Stepwise mutation of an antibody Fv against a ketosteroid isomerase

The starting design is an antibody Fv modelled with both variable domains resting on a ketosteroid isomerase from unclassified Halobacteriales. All structures and binding changes described here are computational predictions rather than experimental observations.

Target sequence: MDRRDTVERYYRYIDADEYEPLRALLAPEFVHDRSDMRLDGRAAFVAFMRDERPDTETSHELTTLYEADTAIAAEGTLRRVSGDMMFSFVDTFRFDGDVVRALTTYTHSG

Starting design: VH: EVQLVESGGGLVQPGGSLRLSCAASGFSIDSRFVHWVRQAPGKGLEWVGWIGMDGTSGDYADSVKGRFTISADTSKNTAYLQMNSLRAEDTAVYYCARREKGGSYWGQGTLVTVSS VL: DIQMTQSPSSLSASVGDRVTITCRASQDILFFVAWYQQKPGKAPKLLIYSADNIVSGVPSRFSGSGSGTDFTLTISSLQPEDFATYYCQQLLTFRPTFGQGTKVEIK

This is the structural model for those sequences.
């Protein structure tokens, strides 16, 4: 599985509420970092995505992927399934081999 | 059936310590977040903090940061709120809560009274 | 932290009345608000999530609306069991602050 496919599956699994496949994309020590919090560990991140998201009926619409040697940046918009925009984002995915080791999320709601 | 039961509340003097328990059934806490929320008598709800699955990762309201610690014992399926350096303004009913898609689960609460 | 300000602090109403409660956030929180009902001596009960989604089993007389900074909980025809205190809560951040509450009392 190449890294672009991993990034696309990451969003597809989140939007489809498929958390065991999502878990399989991530390293055990996976870290998610965003402006208001940091989640250390794959298990904590998957639990947050399953249980703590304010709205899980979402659609991540990717516009551009930017590739580097060990990282991918994904630019897109997040919407409710009703079509309402939540925000625009850039996620930076850092890889360890074929799994994602770290994710940093940047958002713009403007 | 998902249930949360708080225990360990009581009367304590200012500066004292108390540990609350949140016993969970119908789900495993090692795969979930647990929130603590408190309510002073006659007052509104105040979020206290949450804990992640590693037992030490979490966040706390500024009013309790440095004094309260949330932890978990997955073998007992129980979360804990350790309260130190208690103050009169910490007097409240303490709830533990769990969120899920389209729902929430709360215990019945346990009363902590901080008074000399 | 994001402040949530409810209005009014209390209101008196009769069975059958239409009741509206408002909540204002100190910053744009999109539609990330929840509404809770709490009766004396009981834990809060979730009514509405994501501003306008009604929780399964909650009566259809409850509805939510709003986005950005201004949100409304509406009870279209107040029933005897609806006399309670109502809270909004922001969920934009993982520091989910509550409004101060609105007490709905029998007239």
């Amino acid at each position: 599985m190449d890294r672009r496919d991993t990034v696309e599956r990451y969003y597809r699994y989140i939007d489809a509420d498929e958390y065991e496949p999502l878990r399989a994309l991530l390293a055990p020590e996976f870290v998610h970092d965003r402006s208001d919090m940091r989640l250390d560990g794959r298990a904590a991140f998957v639990a947050f995505m399953r249980d703590e998201r304010p709205d899980t009926e979402t659609s991540h619409e990717l516009t551009t992927l930017y590739e580097a040697d060990t990282a991918i940046a994904a630019e897109g918009t997040l919407r409710r399934v009703s079509g309402d925009m939540m925000f625009s984002f850039v996620d930076t995915f850092r890889f360890d081999g074929d799994v994602v080791r770290a994710l940093t999320t940047y958002t713009h709601s403007g | 059936e998902v249930q949360l039961v708080e225990s360990g509340g009581g009367l304590v003097q200012p500066g004292g310590s108390l540990r609350l328990s949140c016993a969970a059934s119908g789900f495993s806490i090692d795969s979930r977040f647990v929130h603590w929320v408190r309510q002073a008598p006659g007052k509104g709800l105040e979020w206290v903090g949450w804990i992640g699955m590693d037992g030490t990762s979490g966040d706390y309201a500024d009013s309790v940061k440095g004094r309260f610690t949330i932890s978990a014992d997955t073998s007992k399926n129980t979360a804990y709120l350790q309260m130190n350096s208690l103050r009169a303004e910490d007097t409240a009913v303490y709830y533990c809560a769990r969120r899920e898609k389209g729902g929430s689960y709360w215990g019945q609460g346990t009363l902590v009274t901080v008074s000399s | 932290d994001i402040q949530m300000t409810q209005s009014p602090s209390s209101l008196s109403a009769s069975v059958g009345d239409r009741v509206t409660i408002t909540c204002r956030a100190s910053q744009d929180i999109l539609f990330f608000v929840a509404w809770y009902q709490q009766k004396p001596g009981k834990a809060p009960k979730l009514l509405i999530y994501s501003a306008d989604n009604i929780v399964s089993g909650v009566p259809s007389r409850f509805s939510g609306s709003g986005s950005g900074t201004d949100f409304t909980l509406t009870i279209s025809s107040l029933q005897p069991e609806d006399f309670a205190t109502y809270y909004c809560q922001q969920l934009l951040t993982f520091r989910p602050t509550f409004g101060q509450g609105t007490k709905v009392e029998i007239k």

Heavy- and light-chain residues carry the prefixes H: and L:, target residues carry none, and numbering runs sequentially along each chain. In CDR-H1, H:F33 lies against L39, A44, A47, F48 and E52, while H:R32 pairs with D51. The helical residue E52 also receives a hydrogen bond from H:H35 and a salt bridge from H:R99, and H:K101 reaches D17 and E57. On the light chain, L:F94 meets M37, F48 and E52, CDR-L1 covers P54, M86 and F87, and L:D52 pairs with R80.

Round 1 combines H:R32->K and H:M53->Q. Of the starting design and this variant, the better predicted binder is the starting design, by a wide margin. The arginine forms its salt bridge with D51 despite the nearby positive charge of R50, and the methionine in CDR-H2 covers A43 and A44. The variant cannot be placed reliably, so its contacts are unknown. Lysine may pair less well with D51, or polar glutamine may suit the alanines poorly, but the effects cannot be separated.

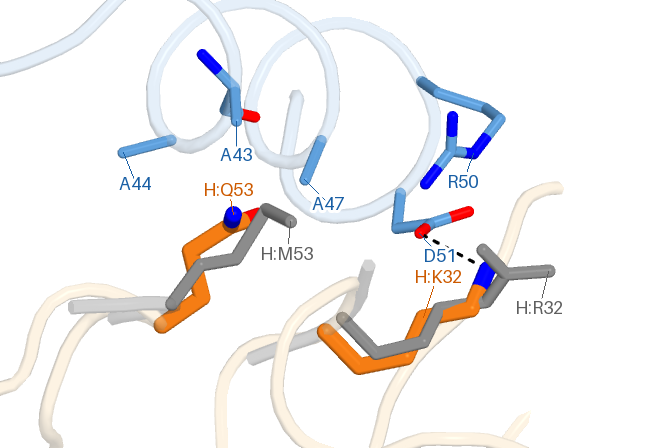
H:R32->K and H:M53->Q near A43, A44, R50 and D51, with old side chains in gray, new ones in orange and target residues in blue. Throughout, dashed lines are the polar contacts of just the one model drawn; the discussion ignores those that don't recur across predictions.

Round 2 introduces H:E100->M and L:L91->F. With these in the binder, predicted affinity falls sharply. The original residues, in CDR-H3 and CDR-L3, only graze D51 and P54 respectively, and the variant has no trustworthy pose. Such marginal contacts do not explain so large a loss.

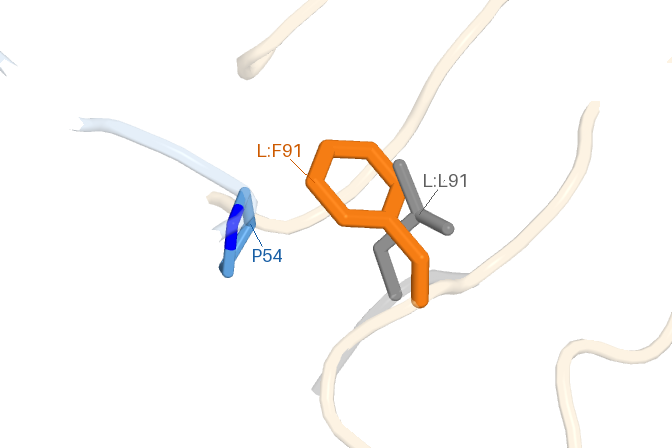
L:L91->F beside P54, with the variant superimposed on the earlier design's pose.

Round 3 tests L:F94->M, which is best regarded as a downgrade to predicted binding. Methionine at this CDR-L3 position still touches M37 and F48, but gives up the packing against E52 and a backbone hydrogen bond to D36. New packing of H:R32 against D51 does not compensate. A broad, rigid ring probably fills this site better than a flexible chain.

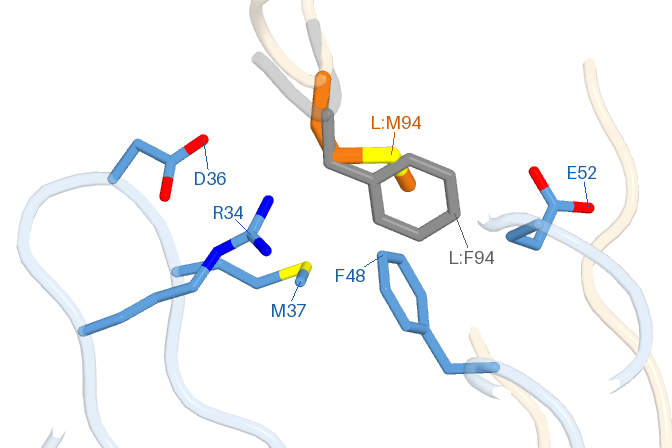
L:F94->M among D36, M37, F48 and E52.

In round 4, the binder bearing L:S50->Y is predicted to hold the target far less well than the starting design. The CDR-L2 serine donates a hydrogen bond to the backbone of P54, whereas no dependable arrangement emerges for the tyrosine variant. A large ring may be hard to accommodate so close to this target loop.

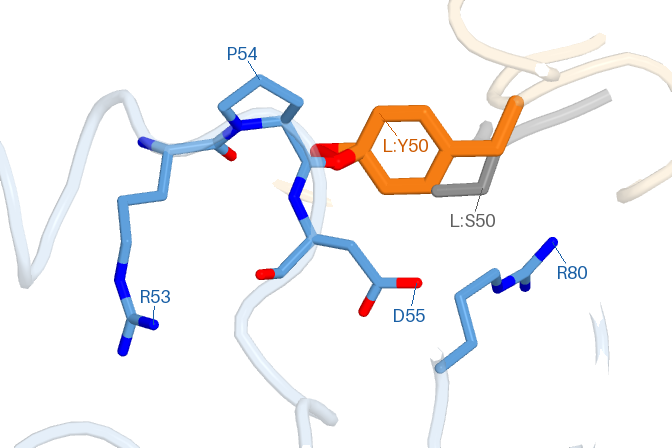
L:S50->Y beside R53, P54, D55 and R80.

Round 5 makes H:S57->N. Between the starting design and this variant, the prediction strongly favors the variant. Serine at this CDR-H2 position has no persistent contact, but asparagine rests against L39 and forms a hydrogen bond to the backbone of D40. Its longer side chain apparently brings an amide within reach of the target strand. The variant becomes the best design so far.

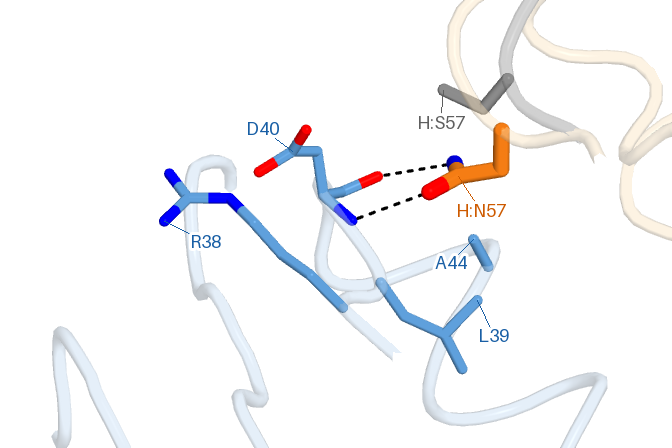
H:S57->N near R38, L39, D40 and A44.

Round 6 puts H:F33->I into that design, and computed affinity drops steeply. Isoleucine retains A47, F48 and E52 but loses L39 and A44. Nearby, L:F94 trades E52 for L39, and the backbone of L:L92 gains a hydrogen bond to R34. The smaller, branched side chain seems unable to span strand and helix as the ring does, so hydrophobicity alone is probably insufficient here.

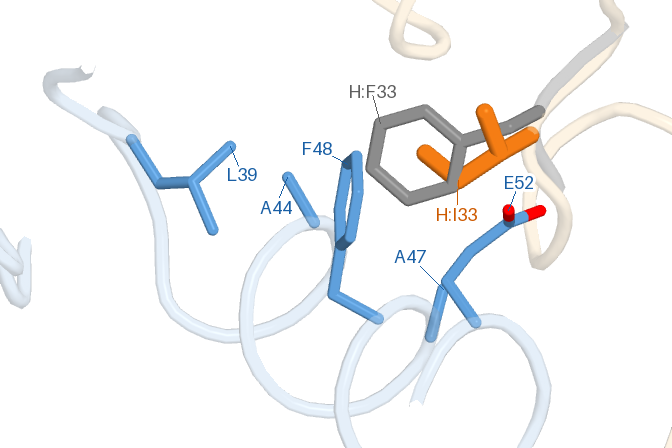
H:F33->I against L39, A44, A47, F48 and E52.

Round 7 pairs H:S31->D with H:G102->H, and together they amount to an upgrade in predicted binding. The CDR-H1 aspartate keeps the backbone hydrogen bond to R50 and adds a salt bridge with that helical arginine. Neither glycine nor histidine at the CDR-H3 position makes a lasting contact. The new charge pair is a plausible explanation, although neither mutation is tested alone. Both are carried forward.

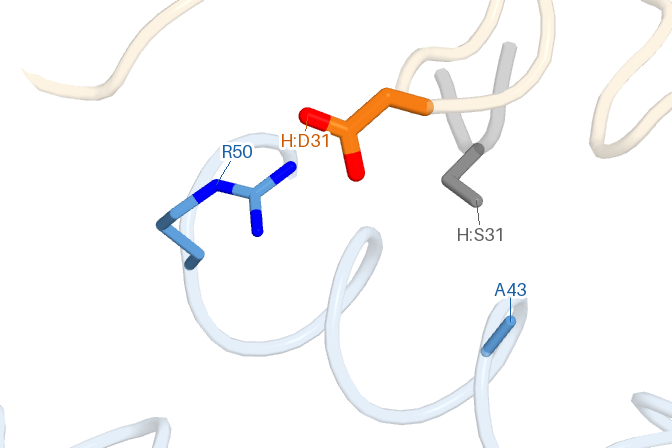
H:S31->D with A43 and R50.

In round 8, the binder carrying L:L30->Y and L:F31->S is expected to bind about as well as the best design so far. Tyrosine keeps the leucine's contacts with M86 and F87 and extends to S109. Serine stays against R80 but loses the phenylalanine's contacts with D84 and M86. A gain and a loss may cancel within CDR-L1, or both may matter little. Neither mutation is kept.

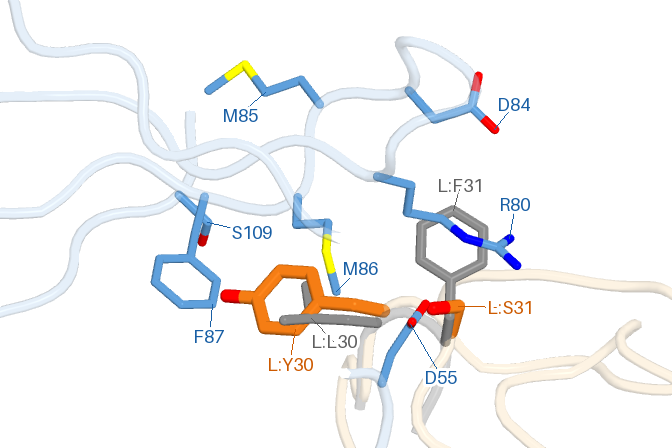
L:L30->Y and L:F31->S near R80, D84, M86, F87 and S109.

Round 9 tries H:M53->I. Of the best design so far and this variant, neither is clearly the better predicted binder. By now the methionine no longer sits steadily on A43 and A44, and isoleucine finds no stable contact either, which probably explains the tolerance. The packing of L:T93 against D36 disappears at no evident cost. Methionine stays.

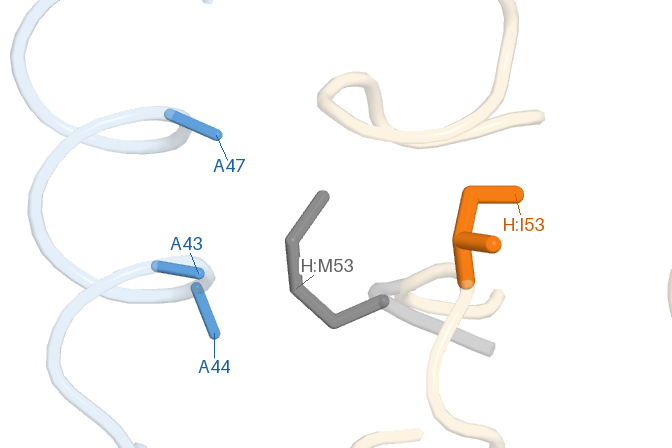
H:M53->I with A43, A44 and A47.

Round 10 adds H:I29->H and L:N53->R, and modelled affinity rises. Where the CDR-H1 isoleucine makes no regular contact, histidine lies against R50 and hydrogen bonds to it, though the backbone bond from H:D31 to R50 is lost. In CDR-L2, the asparagine only brushes E57 and R80, whereas arginine lies along E57 and forms salt bridges with both D55 and E57. Attraction to this acidic loop may outweigh repulsion from nearby R80. Either mutation or both could be responsible, and both enter the best design so far.

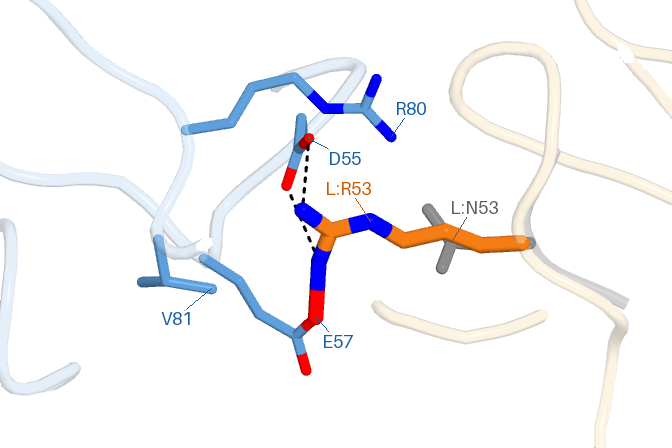
L:N53->R among D55, E57, R80 and V81.

Round 11 combines H:F33->K and L:F32->N, a pair that counts as a severe downgrade to predicted binding. The first ring covers the largely nonpolar patch around A47 and F48, and the second lies on P54 and M86. With both gone, the Fv has no reliable placement. Charged and polar side chains are probably costly to bury on these surfaces, though the share of each is unknown.

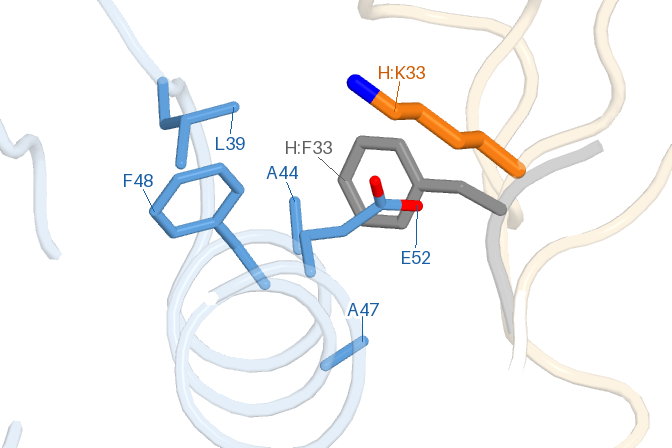
H:F33->K with L39, A44, A47, F48 and E52.

In round 12, the binder with H:N57->P and L:F94->D is predicted to attach far more weakly than the best design so far. The asparagine engages L39 and D40, and the phenylalanine M37, F48 and E52, but the variant's pose is too uncertain to show what replaces these contacts. Proline lacks the side-chain amide and constrains the loop, while aspartate would bring a negative charge to nonpolar residues and to E52. Either could account for the loss.

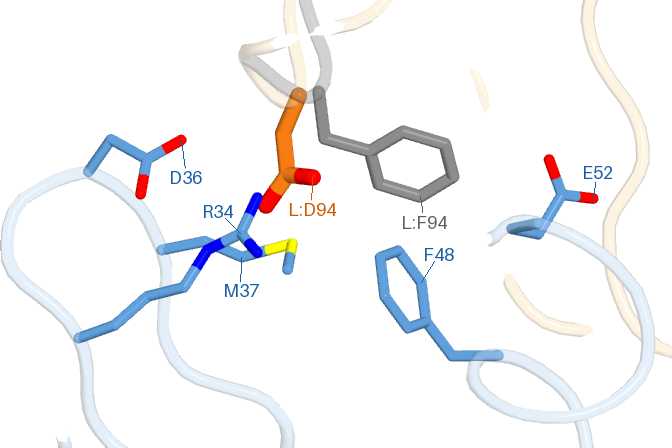
L:F94->D near D36, M37, F48 and E52, with the variant overlaid on the earlier design's pose.

Round 13 makes H:K101->R. Between this variant and the best design so far, predicted binding offers little to choose. Arginine preserves the salt bridge to D17 but loses the lysine's contact with T56, while neighboring H:H102 gains hydrogen bonds to T56 and packing against D55. Either positive side chain appears adequate at this CDR-H3 position, and lysine is retained.

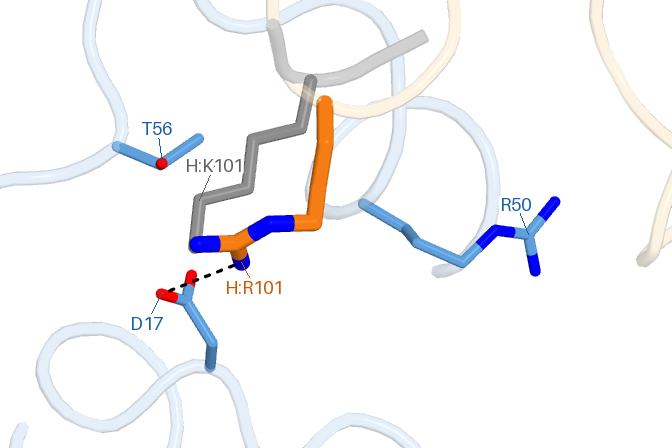
H:K101->R with D17, R50 and T56.

Round 14 returns to L:S50->Y, now in the best design so far, and predicted affinity falls heavily. Here serine touches D55 and hydrogen bonds to it, while its backbone bonds to R80. Tyrosine instead lies against P54 and D55 and bonds to their backbone, without the link to R80. L:R53 also loses its packing against E57, although H:W50 gains contact with M37 and H:R32 is no longer close to R50. As in round 4, the ring's bulk may disturb the fit of CDR-L2, even though it makes contacts of its own.

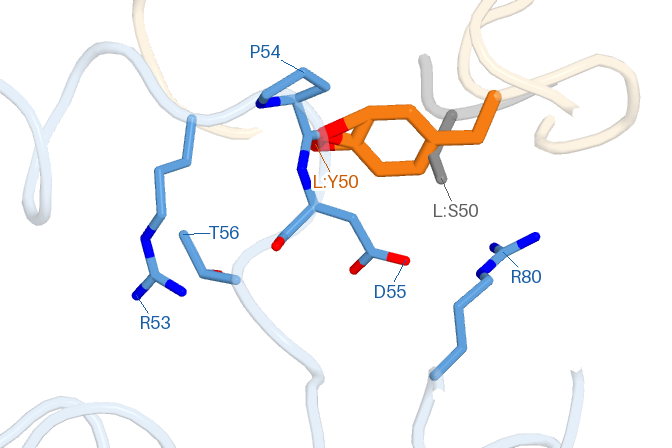
L:S50->Y near P54, D55, T56 and R80.

Round 15 introduces L:L92->A and L:T93->P, which together are roughly neutral for predicted binding. Before and after, the first position only skims R34 and D36, and the second D36. H:W50 gains contact with M37 to no apparent benefit. These CDR-L3 side chains seem peripheral, and the mutations are not adopted.

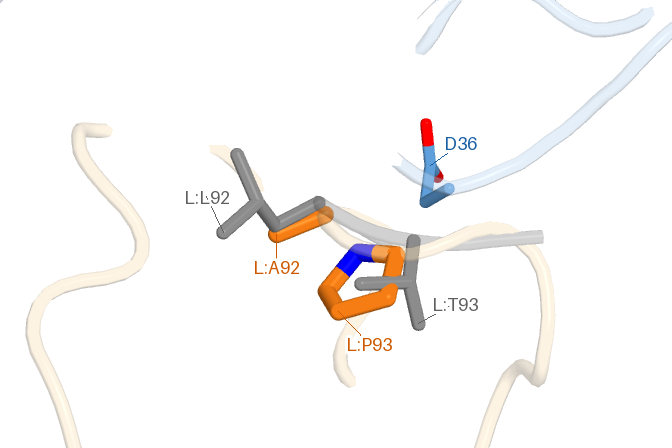
L:L92->A and L:T93->P beside D36.

The best design overall is that of round 10, which carries H:I29->H, H:S31->D, H:S57->N, H:G102->H and L:N53->R. It is predicted to bind far better than the starting design, and its interface is modelled with confidence.

Final design: VH: EVQLVESGGGLVQPGGSLRLSCAASGFSHDDRFVHWVRQAPGKGLEWVGWIGMDGTNGDYADSVKGRFTISADTSKNTAYLQMNSLRAEDTAVYYCARREKHGSYWGQGTLVTVSS VL: DIQMTQSPSSLSASVGDRVTITCRASQDILFFVAWYQQKPGKAPKLLIYSADRIVSGVPSRFSGSGSGTDFTLTISSLQPEDFATYYCQQLLTFRPTFGQGTKVEIK

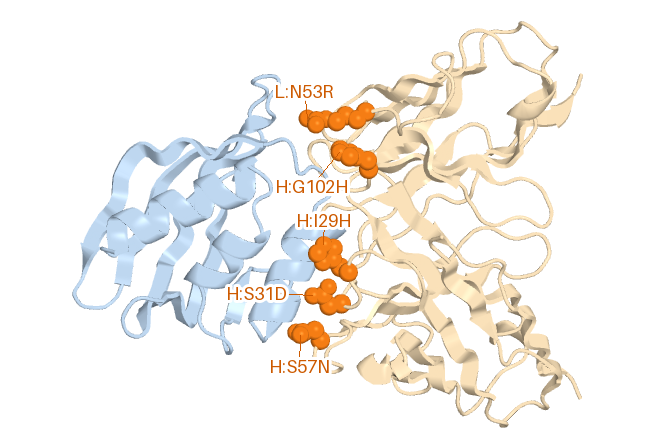
The final complex, with the target in pale blue, the binder in pale orange and side chains that differ from the start as orange spheres.

Against this target, the predictions favor an aromatic core, with phenylalanines at H:33 and L:94 covering the surface around M37, L39 and F48, and with H:H35 and H:R99, never varied here, holding E52. The one gain traced to a single mutation is asparagine at H:57, which reaches the backbone of D40. Around this core they favor complementary polar groups: aspartate at H:31 and histidine at H:29 toward R50, and arginine at L:53 toward D55 and E57, although each is tested only alongside another mutation. Lysine or arginine serves at H:101 opposite D17, and H:53, L:30, L:31, L:92 and L:93 allow some latitude. The predictions argue against replacing the core rings with aliphatic or charged side chains, and against a bulky ring at L:50, where a small serine suits the close approach to P54 and D55.